Biochemist: What is the target, and where does the binder sit?

Structural biologist: It is TsaE from Bacteroidota, a protein involved in making the tRNA modification threonylcarbamoyladenosine. The site spans strands, loops and a helical stretch, mixing hydrophobic and charged side chains. All structures and outcomes here come from computation, and none is a measurement.

Biochemist: The target sequence is: MVYEIKSIETLDKFAQSLIEEWGDKRIFALEGPMGAGKTTIINSICRHLQCMDNVSSPTFAIINVYRTKEQGNIYHFDLYRLKNADELLATGALEYFDSGSWCFIEWPEIADNLLPDDTVWIKIRVLEDDTRRLEVQLKAGNCQKTM

The starting design, a 67-residue minibinder, is: QDLSFEDQVRIMRANYNFFKIEFLRNGGNLDEEEFRQFVEYLEGKGFSEEVIELAREYYEELRRAAQ

Here is the predicted structure of the unmutated complex.
Amino acid sequence: MVYEIKSIETLDKFAQSLIEEWGDKRIFALEGPMGAGKTTIINSICRHLQCMDNVSSPTFAIINVYRTKEQGNIYHFDLYRLKNADELLATGALEYFDSGSWCFIEWPEIADNLLPDDTVWIKIRVLEDDTRRLEVQLKAGNCQKTM
Amino acid sequence: QDLSFEDQVRIMRANYNFFKIEFLRNGGNLDEEEFRQFVEYLEGKGFSEEVIELAREYYEELRRAAQ
Repeated sequence: MVYEIKSIETLDKFAQSLIEEWGDKRIFALEGPMGAGKTTIINSICRHLQCMDNVSSPTFAIINVYRTKEQGNIYHFDLYRLKNADELLATGALEYFDSGSWCFIEWPEIADNLLPDDTVWIKIRVLEDDTRRLEVQLKAGNCQKTM
Repeated sequence: QDLSFEDQVRIMRANYNFFKIEFLRNGGNLDEEEFRQFVEYLEGKGFSEEVIELAREYYEELRRAAQ
């Protein structure tokens, strides 16, 4: 599935569509360059999940928790500062991926081999006119890459 | 406010383990401001005083190891 974000209106539409079309999934990995708007996109999704807290990318932690009215807790991961999968394992964060809770992961590349196959992978590109082009697919659809 | 004590401990521990990983990676150099901001985050989320004190105790152990 391919989406484009050009404005607040199209961001809101994307967030709504993601929940409607992929809301039977719980783990969402957002891959994109610095400044692509990953945290802004996660904030828009969280608002549609009736999040009660402010969404931000903290510099002091790798896991944030947000409350919702009726959707349970949302776990927001920023893996930028981790070097590899072994460091991720040492944090104990993997238990959240099996919890059935909503998980949104920024900089997910180091966790690729640790994430479940039903992870929704959102690949973000920034186009020359600052449009964000989002390619959304299951991680299992990506696992056809060979050595 | 709706997190169980056990869930609060789990979240605190995961973030503390990250500080410990950075401590080992950086030759024992701690970021006191980053930990202070993390404690403020826990307080703002309404984590119990018991969990916040546990986080401080873990960090004090790490600080002592840095000496």

That is our reference until a mutant improves on it. What about binder asparagine 15 to methionine?

Structural biologist: Asn15, in the first helix, rests on target Ala61 and hydrogen-bonds to the backbone of Ile62 and Ile63. Predicted affinity is lower with methionine. It keeps the Ala61 contact but loses both hydrogen bonds, and several contacts elsewhere disappear. This stretch of target backbone probably needs a polar partner.

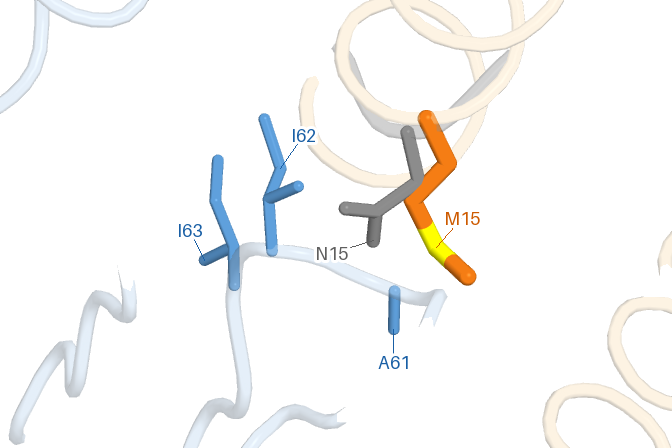
Binder asparagine 15 (old side chain, gray) to methionine (new side chain, orange), with target Ala61, Ile62 and Ile63 in blue. Only one of the repeated predictions is pictured each time, with dashes for its possible hydrogen bonds; the description keeps to bonds found in a majority of the models.

Biochemist: And next door, alanine 14 to valine?

Structural biologist: Ala14 only grazes target Ile63 and Thr91. The mutation is predicted to be advantageous, so this becomes the reference. Val14 nestles against target Ile62, Ile63 and Ala93. Filling that hydrophobic space apparently outweighs a lost hydrogen bond between the binder's Ile11 backbone and target Tyr96.

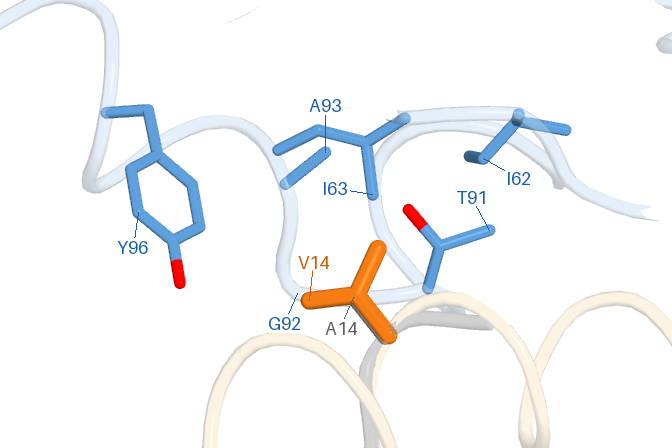
Alanine 14 to valine, with target Ile62, Ile63, Thr91 and Ala93.

Biochemist: In the binder's second helix, what does glutamine 37 to glutamate do?

Structural biologist: Gln37 lies against target Phe60. The swap is predicted to be tolerated, with no gain, so the reference stays. Glu37 touches the same ring, probably because the two side chains are so alike in shape. Elsewhere, binder Arg10 gains a salt bridge to target Glu95.

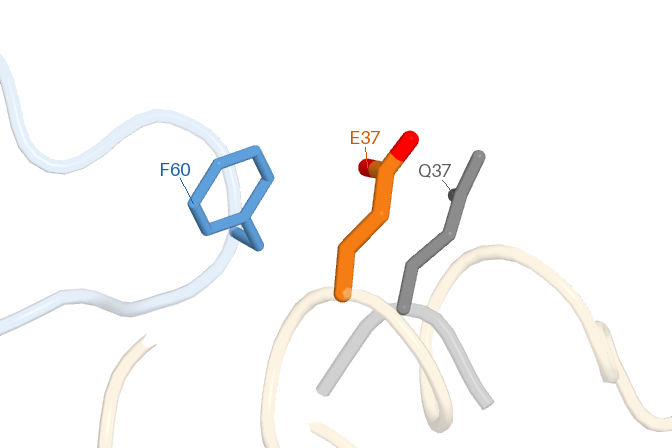
Glutamine 37 to glutamate, with target Phe60.

Biochemist: How about binder valine 14 to tyrosine?

Structural biologist: Val14 sits among target Ile62, Ile63 and Ala93. The predicted effect is negative. Tyrosine reaches target Gly92, Glu95 and Tyr96 and hydrogen-bonds to Glu95, but leaves Ile62. The ring may be too large to settle where valine does.

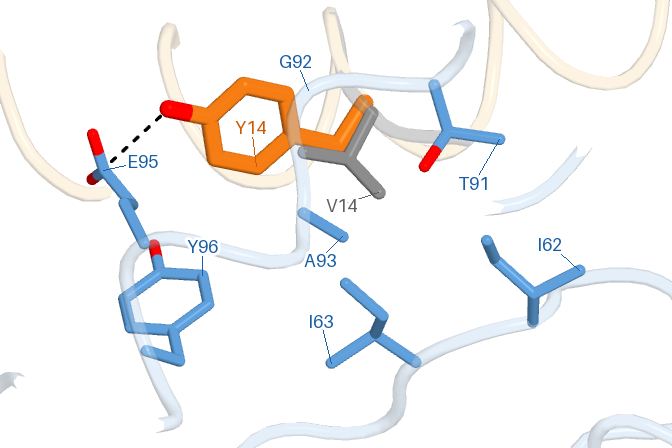
Valine 14 to tyrosine, with target Ile62, Ile63, Glu95 and Tyr96.

Biochemist: What happens with binder isoleucine 11 to glutamine?

Structural biologist: Ile11, in the first helix, contacts target Val65 and Tyr75. This mutation is predicted to be damaging. Gln11 keeps Val65 and makes a backbone hydrogen bond to target Tyr96, but loses Tyr75. A polar amide seems a poor match for that hydrophobic patch.

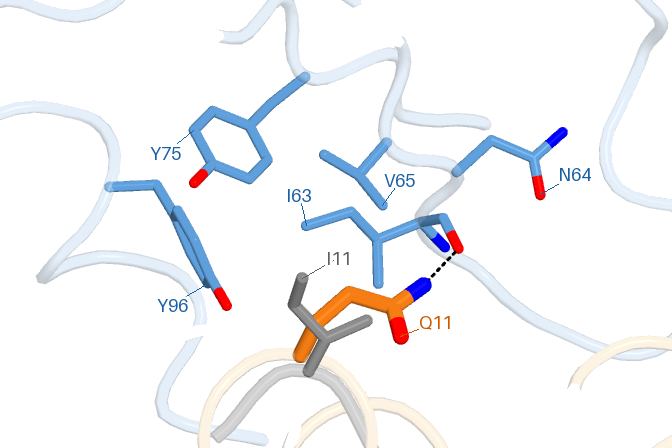
Isoleucine 11 to glutamine, with target Val65, Tyr75 and Tyr96.

Biochemist: Suppose the binder combines arginine 10 to serine, phenylalanine 18 to glutamate, glutamate 22 to methionine and lysine 45 to methionine?

Structural biologist: In the first helix, Arg10 skims target Glu95 and Tyr96, Phe18 covers target Ile62, Arg81 and Leu82, and Glu22 pairs with that arginine. Lys45, in the second, brushes target Val65 and Tyr66. Predicted affinity is about unchanged, and the reference stands.

Ser10 hydrogen-bonds to target Tyr96, while Met22 and Met45 lean on target Arg81 and Val65 respectively. Glu18 bonds to the target's Ile62 backbone and takes over the Arg81 salt bridge. Gains may offset losses, but the individual effects cannot be separated.

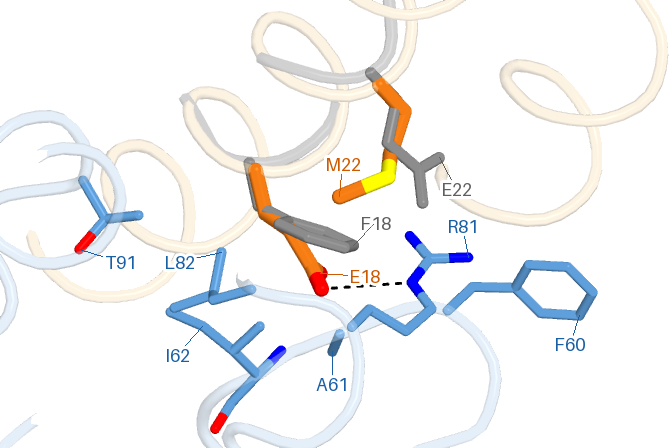
Phenylalanine 18 to glutamate and glutamate 22 to methionine, with target Ile62, Arg81 and Leu82.

Biochemist: What of binder isoleucine 21 to tyrosine?

Structural biologist: Ile21, in the first helix, meets the target's helical Glu87 and Ala90. The mutant has lower predicted affinity. Tyrosine touches the same pair, but binder Arg25 loses its hydrogen bond to the target's Arg81 backbone, so the ring may disturb its neighbor.

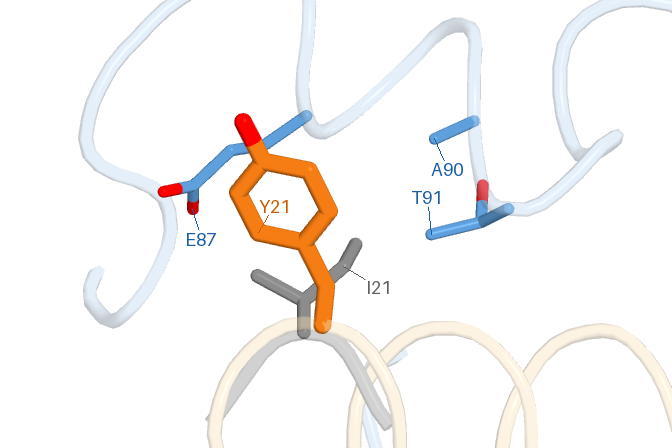
Isoleucine 21 to tyrosine, with target Glu87, Ala90 and Thr91.

Biochemist: And binder valine 14 to tyrosine, asparagine 15 to threonine, arginine 25 to tyrosine and tyrosine 41 to histidine together?

Structural biologist: Val14 and Asn15 both engage target Ile62 and Ile63. Arg25, in the first helix, contacts target Arg81, Lys83 and Glu87, while Tyr41, in the second, contacts target Ala61, Ile63 and Asn64. The predicted effect is strongly negative. The binder cannot be placed reliably, so its new contacts are unknown. Tyr14 is unfavorable alone, but the share of the other mutations is unclear.

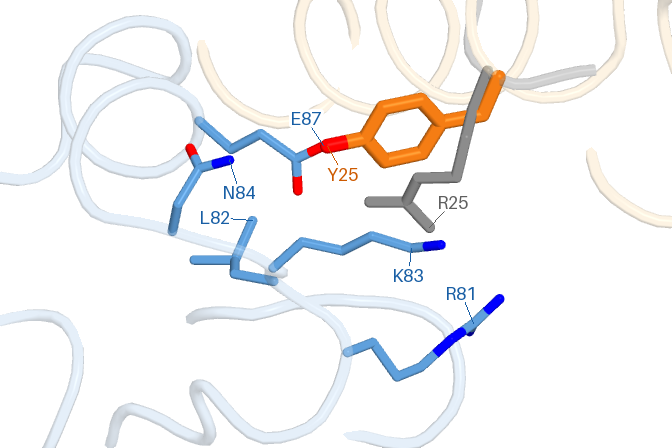
Arginine 25 to tyrosine, with the mutant laid onto the earlier design's pose beside target Arg81, Lys83 and Glu87.

Biochemist: What about binder leucine 3 to glycine, arginine 10 to isoleucine, phenylalanine 18 to methionine and isoleucine 21 to serine?

Structural biologist: Leu3, in the opening loop, rests on target Val65, and Arg10 lightly touches target Glu95 and Tyr96. Phe18 covers target Ile62, Arg81 and Leu82, and Ile21 meets target Glu87 and Ala90. This set is predicted to be severely damaging. No trustworthy arrangement of the complex emerges. Trimming several hydrophobic side chains could be responsible, though no single mutation can be blamed.

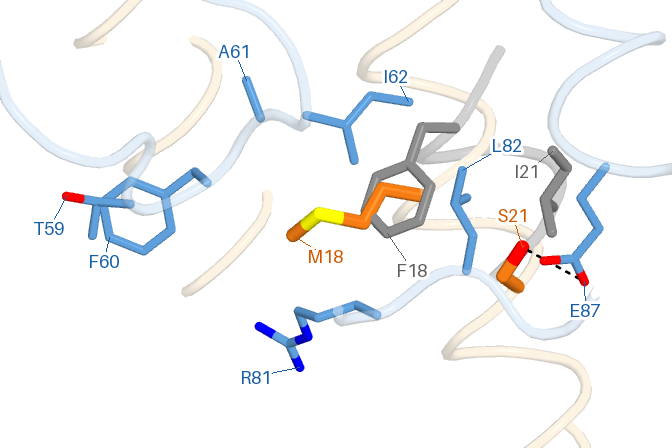
Phenylalanine 18 to methionine and isoleucine 21 to serine, with target Ile62, Arg81, Leu82 and Glu87.

Biochemist: How does binder isoleucine 21 to lysine fare?

Structural biologist: Ile21 lies across target Glu87 and Ala90, and predicted affinity is lower after the swap. Lysine forms a salt bridge with Glu87 but gives up Ala90. Taken with the tyrosine mutant, this suggests that a compact hydrophobic side chain suits the spot.

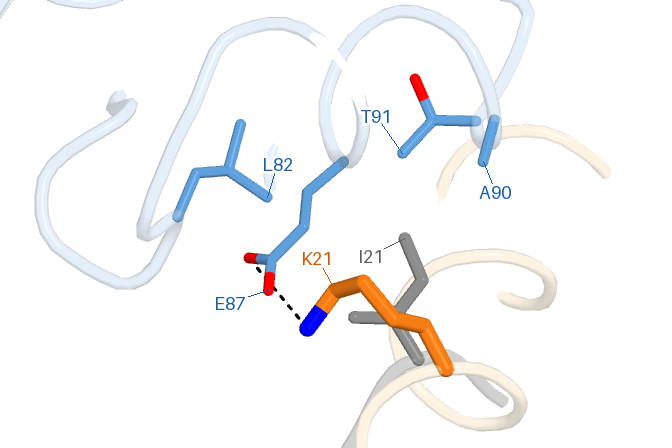
Isoleucine 21 to lysine, with target Glu87 and Ala90.

Biochemist: And binder isoleucine 11 to valine?

Structural biologist: Ile11 contacts target Val65 and Tyr75. Here the predicted effect is positive, and Val11 joins Val14 in the reference. Both contacts survive, while binder Leu3 reaches target Arg67 and binder Asp7 hydrogen-bonds to target Asn73. The smaller hydrophobic group may let this end of the binder settle closer.

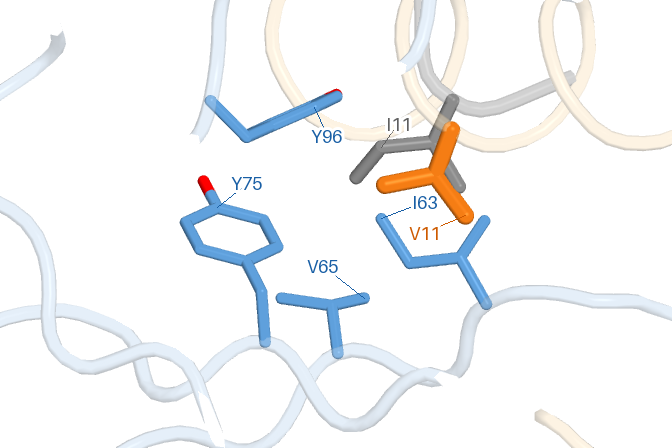
Isoleucine 11 to valine, with target Val65 and Tyr75.

Biochemist: What does binder arginine 10 to isoleucine do alone?

Structural biologist: Arg10 makes only glancing contact with target Glu95 and Tyr96. Predicted affinity is far lower. Ile10 rests on Tyr96, but binder Val11 loses target Tyr75, and binder Tyr41 loses its bond to the target's Ile63 backbone. The binder may shift, though these contacts do not fully explain so large a drop.

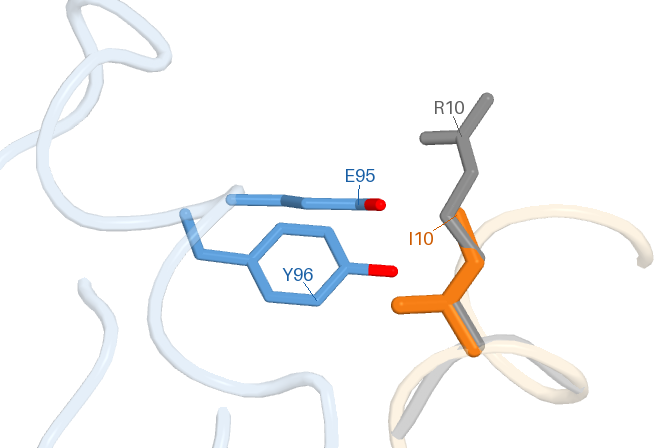
Arginine 10 to isoleucine, with target Glu95 and Tyr96.

Biochemist: At the binder's tip, what about glutamine 1 to serine?

Structural biologist: Gln1 makes a backbone hydrogen bond to target Arg67. The predicted effect is neutral, so the reference keeps glutamine. Serine hardly reaches Arg67, which suggests that this bond at the chain's end contributes little.

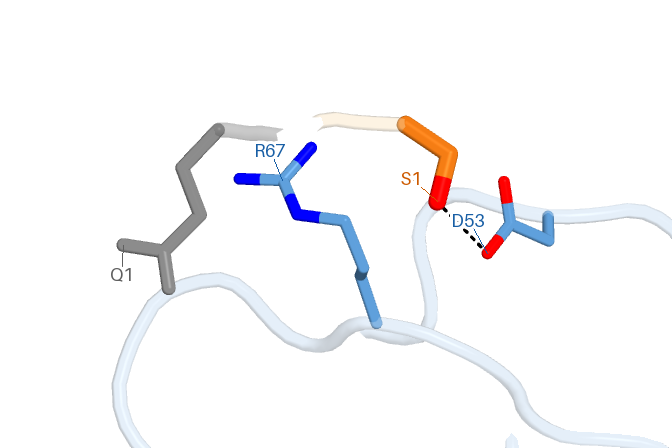
Glutamine 1 to serine, with the old binder laid onto the new pose beside target Asp53 and Arg67.

Biochemist: Consider binder aspartate 7 to histidine, arginine 10 to lysine, tyrosine 41 to glutamate and lysine 45 to glutamate. What follows?

Structural biologist: Asp7, in the first helix, bonds to target Asn73, and Tyr41 engages target Ala61, Ile63 and Asn64. Arg10 skims target Glu95 and Tyr96, as Lys45 does target Asn54 and Tyr66. The combination is predicted to be highly damaging.

His7 engages target Tyr75, which binder Val11 loses. Glu41 moves to target Thr59 and Phe60, Glu45 meets target Asn64, and Lys10 stays peripheral. The new polar contacts probably fail to repay the disrupted ones, but no mutation is isolated.

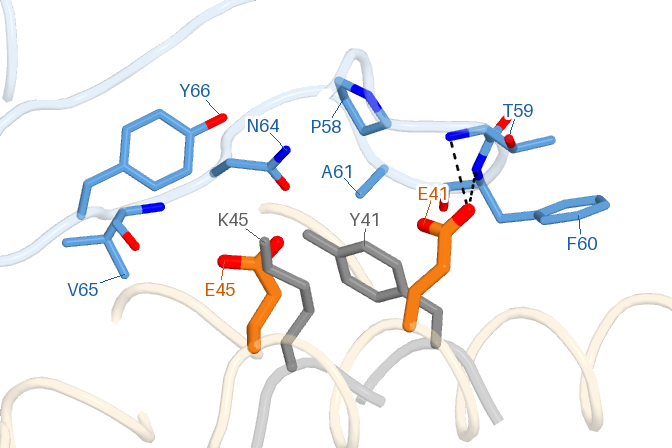
Tyrosine 41 to glutamate and lysine 45 to glutamate, with target Thr59, Phe60, Ala61 and Asn64.

Biochemist: What about binder valine 14 to phenylalanine?

Structural biologist: Val14 touches target Ile62, Ile63 and Ala93. With phenylalanine, predicted affinity is much lower. The ring adds target Phe77, Thr91, Gly92 and Tyr96 to those partners, yet binder Val11 loses target Tyr75. As with tyrosine, the bulk may keep the helix from seating well, despite the extra contacts.

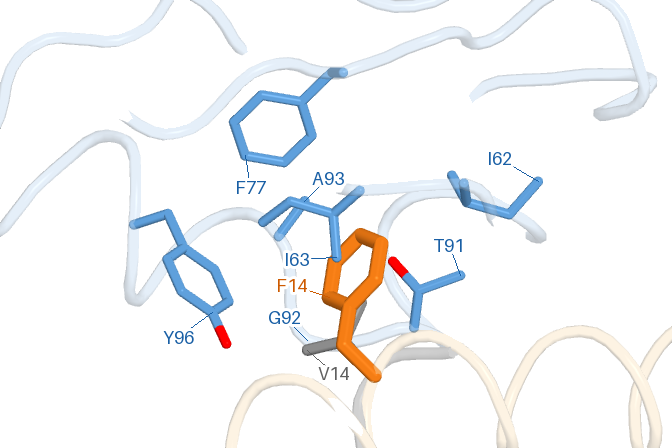
Valine 14 to phenylalanine, with target Ile62, Ile63, Phe77 and Tyr96.

Biochemist: And binder leucine 3 to isoleucine, glutamate 22 to methionine, glutamate 34 to alanine and tyrosine 41 to phenylalanine?

Structural biologist: Leu3 contacts target Val65 and Arg67. Glu22 and the second helix's Glu34 both form salt bridges with target Arg81. Tyr41 rests on target Ala61 and hydrogen-bonds to Asn64 and the Ile63 backbone. Predicted affinity is higher, and all four mutations enter the reference.

Ile3 keeps the same partners, Met22 only grazes target Arg81, and Ala34 meets target Phe60. Phe41 lies against target Pro58, Ala61 and Asn64. Binder Phe47 gains target Val65, while binder Ile21 loses target Ala90. Nonpolar packing on the target's loop may outweigh the lost polar bonds, but the credit belongs to the set.

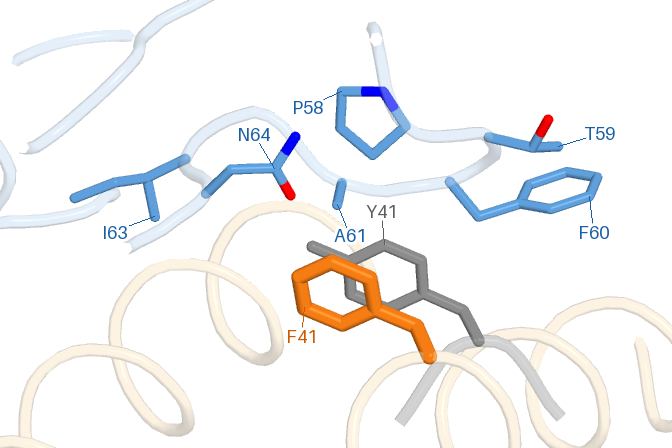
Tyrosine 41 to phenylalanine, with target Pro58, Ala61, Ile63 and Asn64.

Biochemist: How about binder arginine 25 to phenylalanine?

Structural biologist: Arg25 bonds to the target's Arg81 backbone and forms a salt bridge with Glu87, while lying against the similarly charged Lys83. The mutation is predicted to be damaging. Phe25 finds no stable contact, probably because this charged patch calls for arginine's reach and polarity.

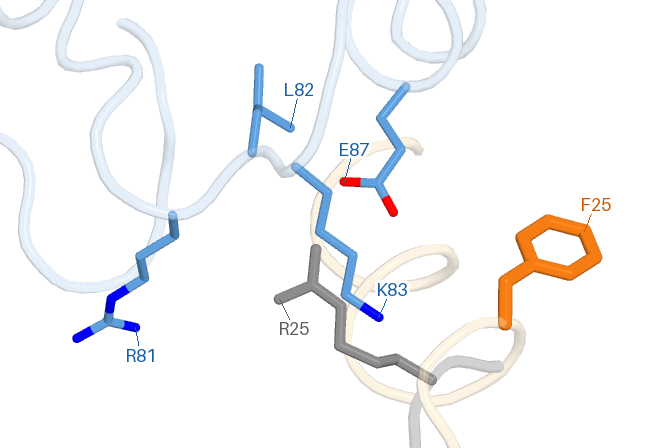
Arginine 25 to phenylalanine, with target Arg81, Lys83 and Glu87.

Biochemist: And binder valine 14 to isoleucine?

Structural biologist: Val14 still sits on target Ile62, Ile63 and Ala93. Isoleucine is predicted to be tolerated without benefit, so valine stays. Ile14 additionally touches target Thr91, Gly92 and Tyr96. There seems to be room for another carbon, but little to gain from it.

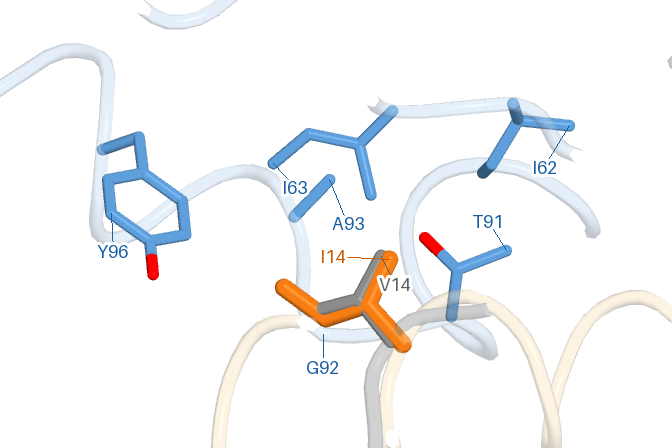
Valine 14 to isoleucine, with target Ile62, Ile63, Ala93 and Tyr96.

Biochemist: Which design is best overall?

Structural biologist: The current reference, carrying Ile3, Val11, Val14, Met22, Ala34 and Phe41. Its predicted affinity is far higher than the starting design's, and its interface is modelled with confidence.

Its sequence is: QDISFEDQVRVMRVNYNFFKIMFLRNGGNLDEEAFRQFVEFLEGKGFSEEVIELAREYYEELRRAAQ

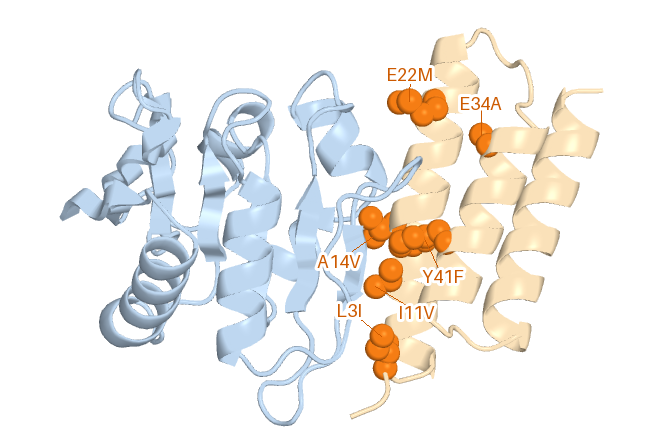
The final complex, with the target pale blue, the binder pale orange and side chains that differ from the start as orange spheres.

Biochemist: So what does this target want from a binder?

Structural biologist: The predictions favor compact hydrophobic side chains on the binder's first helix: valine at 11 against target Val65 and Tyr75, valine or isoleucine at 14 against target Ile62, Ile63 and Ala93, and isoleucine at 21. They also favor two polar anchors, Asn15 on the target's Ile62 and Ile63 backbone, and Arg25 on target Arg81 and Glu87. On the second helix, nonpolar Ala34 and Phe41 appear to suit the target loop around Phe60, though that evidence comes from a combined mutant.

The predictions disfavor aromatic rings at binder positions 14, 21 and 25, isoleucine at 10, glutamine at 11, methionine at 15 and lysine at 21. Side chains that fit while preserving their neighbors' contacts tend to fare better than those that simply touch more of the target.